The target was a bacterial putative Se/S carrier protein-like domain-containing protein.

Target sequence: MVREGERVAIFNSIHRVMKAEKLLKGQGMVILLIPAPRDLHADCGLAIRYASADAVAVESSLREADLEPEEIHEKTAVGYSRLP

Starting nanobody binder, numbered sequentially along the chain: EVQLVESGGGLVQPGGSLRLSCAASGFTFSKTPLSWVRQAPGKGLEWIGRIYLKGLTDYNPSLKSLVTISRDNSKNTLYLQMNSLRAEDTATYYCATTLVDEGLGEFKEYWGQGTTVTVSS

In silico complex, binder last:
Amino acid sequence: MVREGERVAIFNSIHRVMKAEKLLKGQGMVILLIPAPRDLHADCGLAIRYASADAVAVESSLREADLEPEEIHEKTAVGYSRLP
Amino acid sequence: EVQLVESGGGLVQPGGSLRLSCAASGFTFSKTPLSWVRQAPGKGLEWIGRIYLKGLTDYNPSLKSLVTISRDNSKNTLYLQMNSLRAEDTATYYCATTLVDEGLGEFKEYWGQGTTVTVSS
Repeated sequence: MVREGERVAIFNSIHRVMKAEKLLKGQGMVILLIPAPRDLHADCGLAIRYASADAVAVESSLREADLEPEEIHEKTAVGYSRLP
Repeated sequence: EVQLVESGGGLVQPGGSLRLSCAASGFTFSKTPLSWVRQAPGKGLEWIGRIYLKGLTDYNPSLKSLVTISRDNSKNTLYLQMNSLRAEDTATYYCATTLVDEGLGEFKEYWGQGTTVTVSS
């Protein structure tokens, strides 16, 4: 499902991930709400998937709305790499 | 059916300017980010930039001073303005977009067939 060159944003509550998804879709961002990948052990079962090429736009929008994810992971050839 | 059709390519002298167009159909243009990408002969793809809703634009830093991306939602058309063209700007230029396939839960990319720009004396 999640491919190389994509990111997954993890939130600590279903309320926050649903609010983030609604915000980003309303802004025309290309994102998908997905089951959280099992490798990431997310507290809520949902995450937001987006291309790394869109990271600046997606992540700045979340920050401006006070919806910063708890974790952001990038899918690489060898698995997930957690970003700062 | 999603279609992207680039136009405006041709032969231009070094130092010249050119505006490329991308006519789009088959999706809601005004709610969709779009990108320009180029490929020089014998080289890989080079991302130029992406324009989002309300004009937010993200550029390849190495090209930012040479190009401007704009859109006209009333004409469903994406533009690439190029200035101070050099021989290394000779390439096929593509517009592209990514849509969400809600039924499959996947992203799907669409590309035009490209328009060729040749910068030569």

All structures and binding outcomes described here came from computational prediction, and none was measured.

Round 1 tested G105E in the binder's CDR3, where the glycine formed a backbone hydrogen bond to target R49. Predicted binding was reduced relative to the starting design, which remained the running best. The glutamate kept the backbone bond but added no salt bridge to the arginine. It may have brought a charge near the interface without a partner, although the contacts alone did not explain the loss.

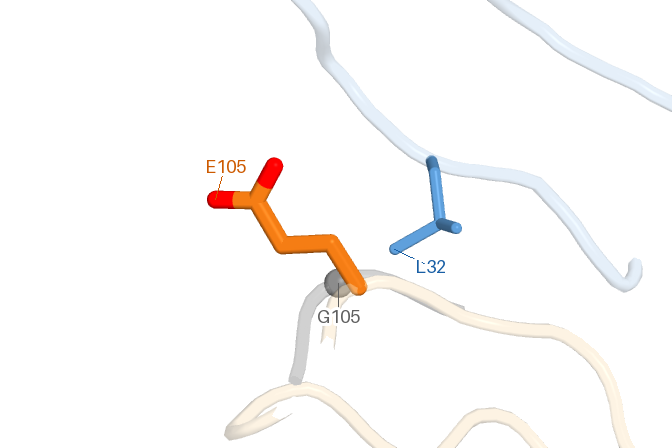
Binder replacement G105E near target L32, with the old side chain in gray, the new one in orange and the target residue in blue. Dashes in these pictures mark polar contacts in a single prediction; the text counts only contacts that most of the models share.

Round 2 introduced L53T in CDR2, at a leucine that rested against target Q27 and G28. The replacement was expected to hurt binding and was dropped. Threonine formed a hydrogen bond to the backbone of target Q27 but lost the packing, which suggested that the polar contact was worth less than the surface the leucine had covered.

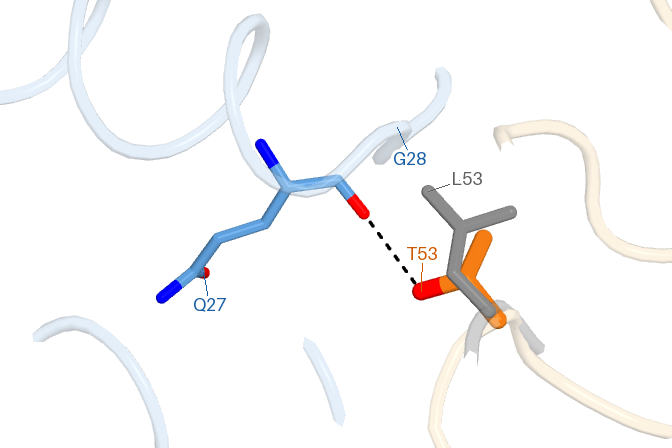
Binder replacement L53T with target Q27 and G28.

In round 3, F107Y added a hydroxyl to a CDR3 phenylalanine that lay against target E6, V30, I31, L32, R49 and Y50. This was predicted to destabilize the complex severely. The variant could not be placed reliably on the target, so no new contacts could be assigned. The site around the ring may have offered neither room nor a hydrogen-bonding partner for the hydroxyl.

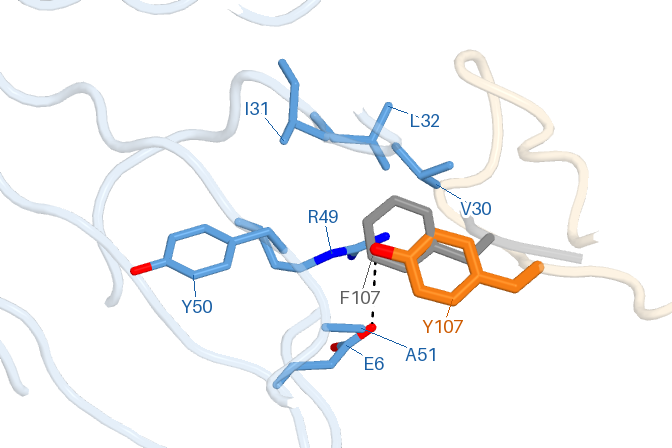
Binder replacement F107Y among target E6, V30, I31, L32, R49, Y50 and A51.

Round 4 made the replacement D58V in CDR2, where the aspartate only grazed target A53. Predicted binding improved, and D58V was carried forward in the running best. The valine packed against V56 on a target helix, and binder R50 gained packing against target D54. A small hydrophobic side chain probably suited this nonpolar patch better than a carboxylate, which is costly to remove from water and may have been repelled by target D54.

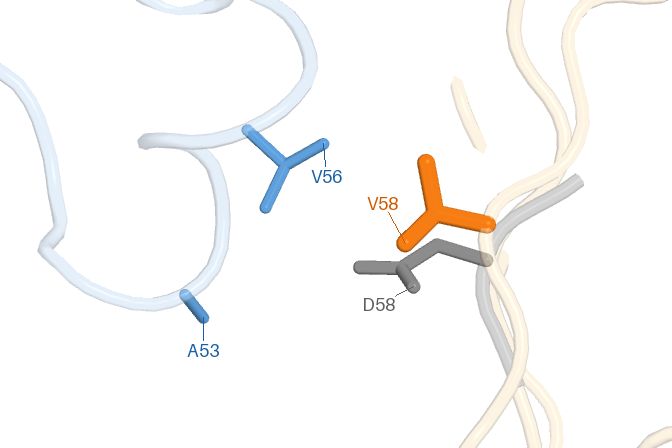
Binder replacement D58V with target A53 and V56.

Round 5 tested F107V on the new running best, removing the ring that spanned target E6, V30 to L32, R49 and Y50. Predicted binding fell sharply, and no dependable binding arrangement emerged. Valine is hydrophobic but short, and it probably could not reach across the surface that phenylalanine had covered.

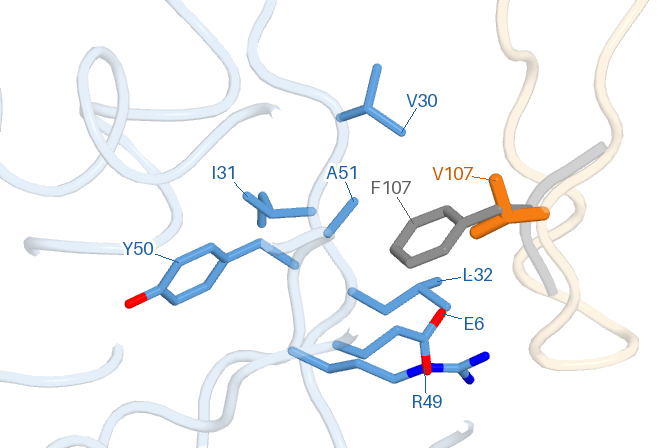
Binder replacement F107V among target E6, V30 to L32 and R49 to A51.

Round 6 combined two CDR3 replacements, E106W/F107Y. Binder E106 had formed salt bridges with target R3 and R49, while F107 occupied its site around target V30, L32 and Y50. The pair was expected to hurt binding greatly, and the position of the binder became uncertain. Because F107Y had been very damaging alone, the effect of the tryptophan and of giving up the salt bridges could not be separated out.

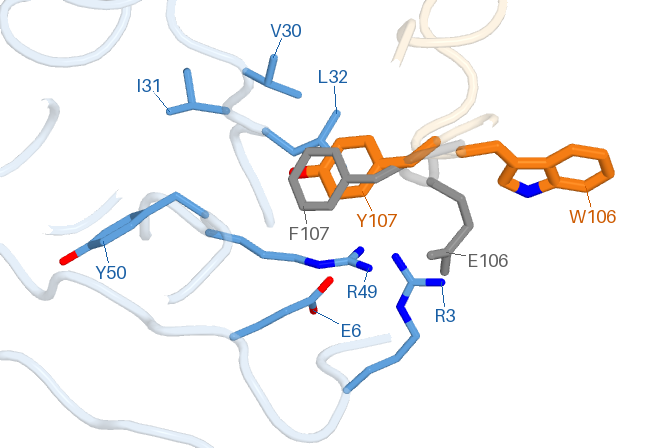
Binder replacements E106W/F107Y with target R3, E6, V30 to L32, R49 and Y50.

In round 7, F107M put a flexible side chain in place of the ring that contacted target E6, V30 to L32, R49 and Y50. Predicted binding was reduced, so phenylalanine stayed. Methionine still packed against target V30, L32 and R49 but no longer reached E6, I31 or Y50. Its length and flexibility apparently let it fill part of the site, without supplying the broad, flat face of the ring.

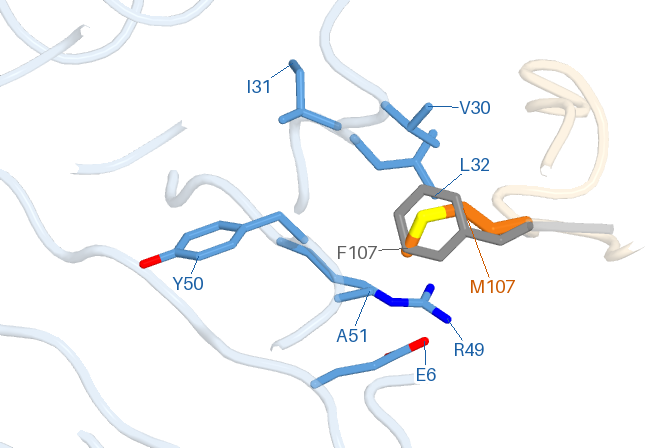
Binder replacement F107M among target E6, V30 to L32 and R49 to A51.

Round 8 tried F107I, exchanging the same ring and its broad contact with the target for a branched aliphatic side chain. The replacement was predicted to destabilize the complex strongly. Isoleucine contacted only target V30 and L32, and binder T98 lost its own packing against V30. Taken together, the variants at position 107 suggested that hydrophobicity was not enough and that the site favored the shape of an unsubstituted phenyl ring.

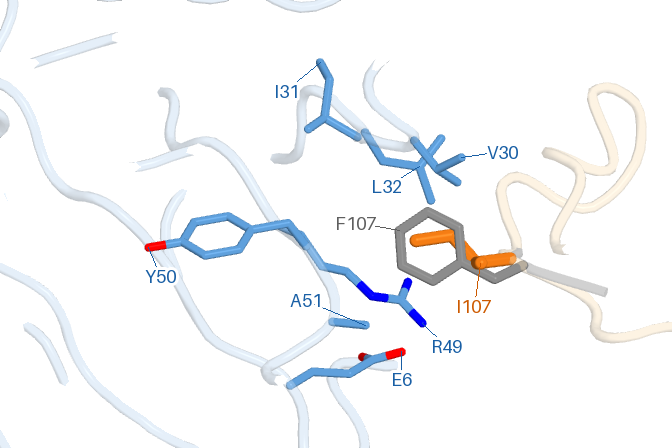
Binder replacement F107I among target E6, V30 to L32 and R49 to A51.

Round 9 reversed a charge with E106R, at the glutamate that paired with target R3 and R49. The change was expected to hurt binding and was not kept. Both salt bridges disappeared, and the new arginine made only glancing contact with target L32 and R49. The likely cause was the loss of charge complementarity, perhaps compounded by repulsion from the target's arginines.

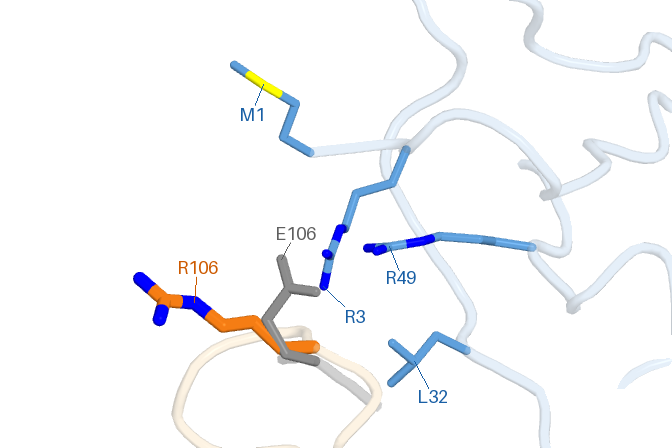
Binder replacement E106R with target M1, R3, L32 and R49.

Round 10 moved to CDR1 with P33W, where the proline sat against G28 and V30 in a target loop. Predicted binding was greatly reduced, and the modelled complex was too uncertain for its contacts to be read. The compact proline probably allowed the two chains to approach closely, leaving little space for an indole ring.

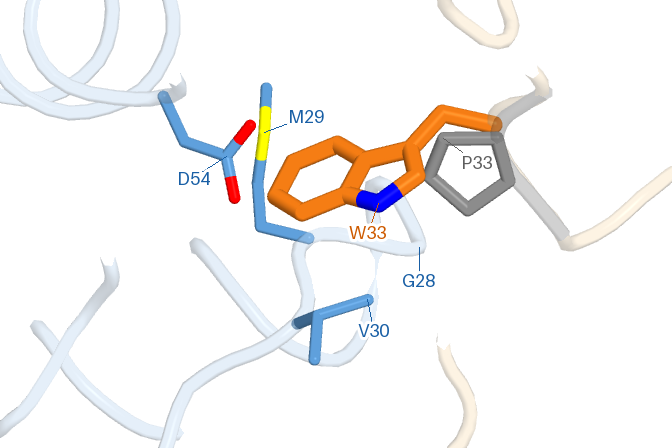
Binder replacement P33W with target G28, M29, V30 and D54.

In round 11, T98I altered a CDR3 threonine that packed against target V30. This was predicted to destabilize the complex, and threonine was retained. Although larger and more hydrophobic, isoleucine only brushed target V30. The extra bulk may have forced a less suitable orientation at a spot that the threonine already fitted.

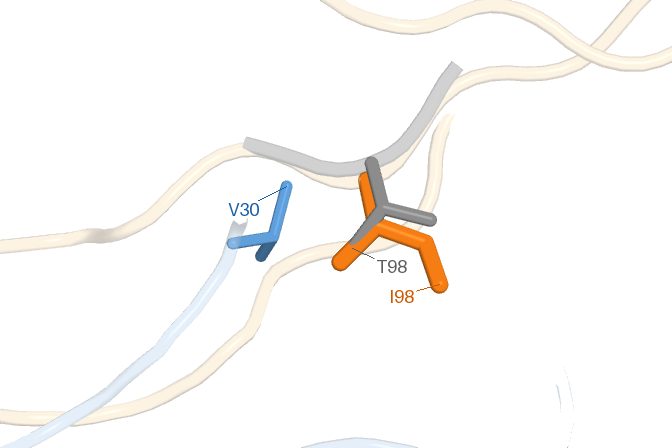
Binder replacement T98I beside target V30.

Round 12 tested R50F in CDR2, where the arginine both lay against target D54 and formed a salt bridge with it. The replacement was expected to hurt binding severely, and it yielded no trustworthy placement of the binder. A rigid, nonpolar ring beside target D54 would probably shield the carboxylate from water while giving it no polar partner.

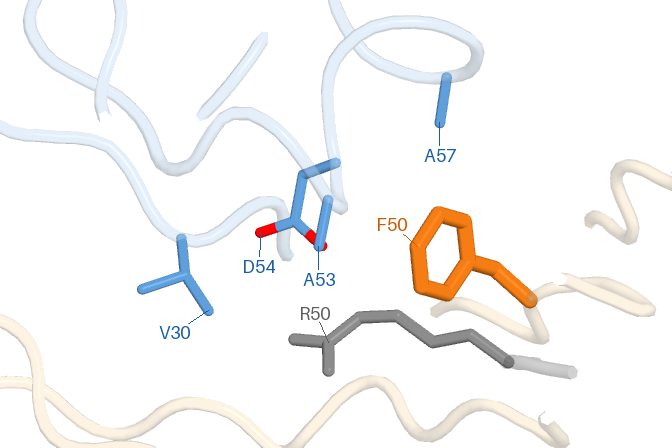
Binder replacement R50F with target V30, A53, D54 and A57.

Round 13 introduced L56I in CDR2, at a leucine that contacted target A57. The replacement was predicted to stabilize the complex, and it joined D58V in the running best. Isoleucine packed against target Q27 and M29 instead, while binder V58 picked up contact with target A57. Binder L53 also gained a hydrogen bond between its backbone and that of target Q27. Moving the side-chain branch closer to the backbone appeared to seat CDR2 more snugly, with no change in residue size.

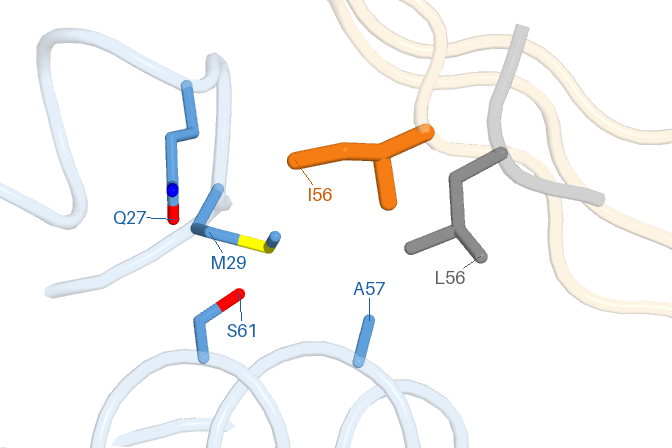
Binder replacement L56I with target Q27, M29, A57 and S61.

In round 14, R50N put a shorter, neutral side chain in place of the arginine that packed against and formed a salt bridge with target D54. Predicted binding was essentially unchanged, and the running best kept R50. The asparagine formed a hydrogen bond to target D54. Set beside R50F, this suggested that the aspartate needed a hydrogen-bond donor more than it needed a full positive charge.

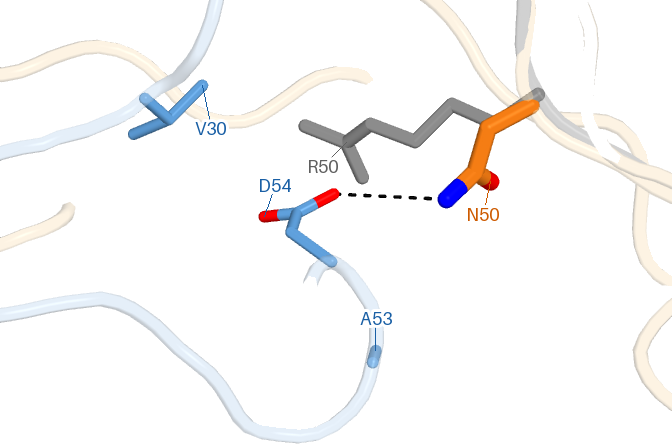
Binder replacement R50N with target V30, A53 and D54.

Round 15 tested G55D/E102Y. Binder G55 in CDR2 had no consistent contact with the target, and E102 in CDR3 formed a salt bridge with target K25. The pair was expected to help binding, and both replacements entered the running best. D55 likewise made no lasting contact, whereas Y102 packed against target L32. Binder R50 lost its packing against target D54 but kept the salt bridge. Covering more of the hydrophobic L32 may have outweighed the lost pairing with K25, but neither replacement was tested alone, so the gain could not be assigned to either.

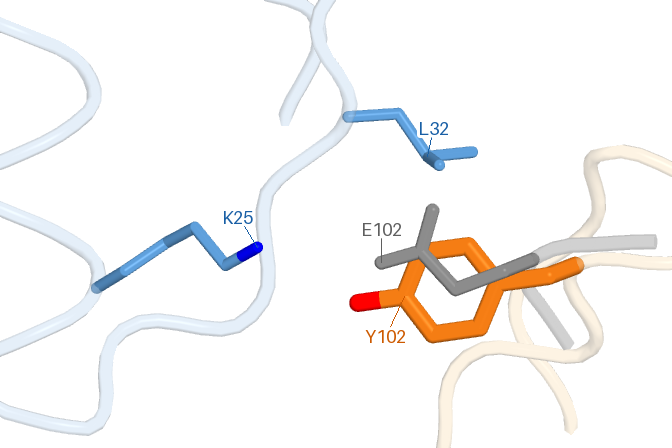
Binder replacement E102Y with target K25 and L32.

Round 16 applied P33E/R50N, changing the proline that lay against target G28 and V30 and the arginine that paired with target D54. Predicted binding dropped steeply, with no reliable arrangement of the two chains. R50N had been neutral on the previous running best, which made P33E the likelier cause, although a joint effect remained possible. A carboxylate would be poorly suited to a close, largely nonpolar contact.

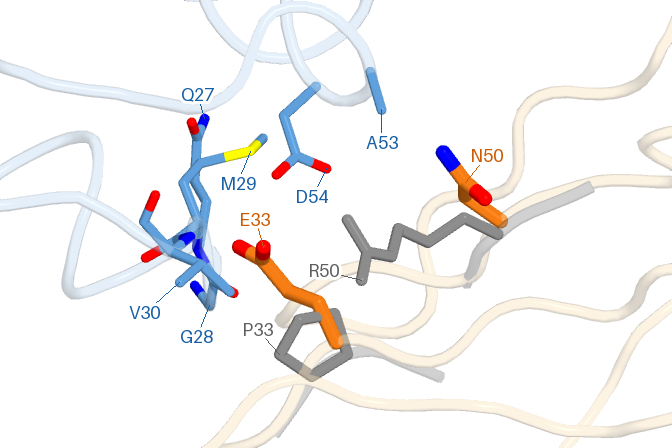
Binder replacements P33E/R50N, laid onto the earlier design's pose, with target Q27 to V30, A53 and D54.

In round 17, V100D changed a CDR3 valine that rested on target L32. This was predicted to destabilize the complex greatly. The aspartate scarcely reached target L32, and binder Y102 lost its packing against the same residue. Introducing a charge probably disrupted the hydrophobic cluster around this leucine, so that the damage spread beyond the replaced position.

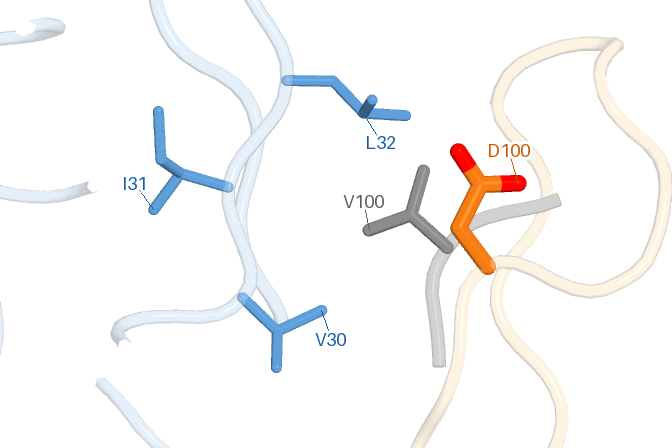
Binder replacement V100D with target V30, I31 and L32.

Round 18 tested Y52L in CDR2, where the tyrosine packed against target M29, D54 and A57 and formed a hydrogen bond to D54. Predicted binding was much reduced, and the variant could not be positioned with confidence. The leucine side chain has neither an aromatic face nor a hydroxyl, and the absence of either or both could have accounted for the result.

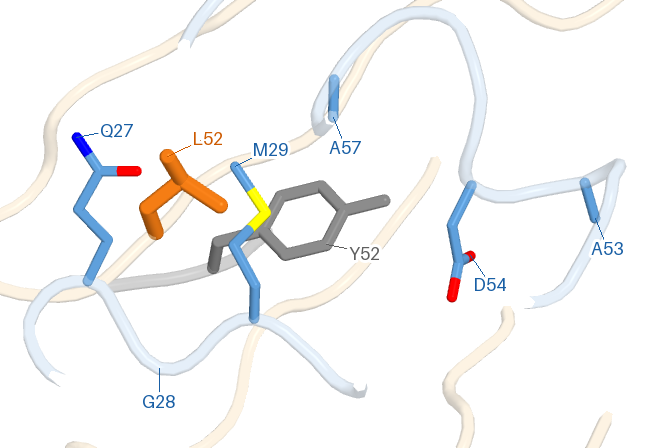
Binder replacement Y52L with target Q27, G28, M29, A53, D54 and A57.

The best design overall was the one reached in round 15, carrying G55D/L56I/D58V/E102Y. Its predicted binding was greatly improved over that of the starting design, and its interface was modelled with confidence.

Final sequence: EVQLVESGGGLVQPGGSLRLSCAASGFTFSKTPLSWVRQAPGKGLEWIGRIYLKDITVYNPSLKSLVTISRDNSKNTLYLQMNSLRAEDTATYYCATTLVDYGLGEFKEYWGQGTTVTVSS

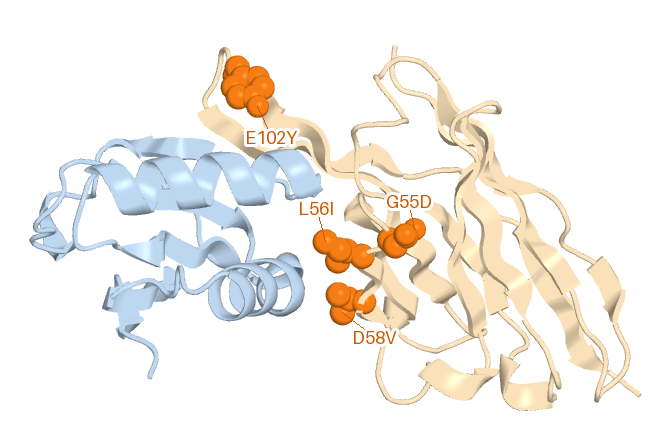
The whole final complex, with the target in pale blue, the binder in pale orange and the side chains that differ from the start as orange spheres.

The predictions favored a binder that covered target V30 to L32 with closely fitting, mostly nonpolar side chains and met the nearby charges with polar partners. In CDR3, this meant phenylalanine at 107, threonine at 98 against target V30, and valine at 100 against target L32. Tyrosine at 102 also covered L32, though it was favored only as tested together with D55. Glutamate at 106 complemented target R3 and R49, and glycine was preferred to glutamate at 105. In CDR1, a compact proline at 33 suited target G28 and V30.

In CDR2, the predictions favored tyrosine at 52 and a hydrogen-bond donor at 50, either arginine or asparagine, as partners for target D54. Around them, the aliphatic binder residues L53, I56 and V58 fitted target Q27 to M29 and the helix bearing V56 and A57. The changes to avoid, on these predictions, were a hydroxylated or nonaromatic side chain at binder position 107, a bulky or probably an acidic one at 33, a negative charge at 100 and a positive charge at 106. Added hydrophobicity was favored only where it fitted, and it was expected to hurt when phenylalanine replaced binder R50, leucine replaced Y52 or isoleucine replaced T98.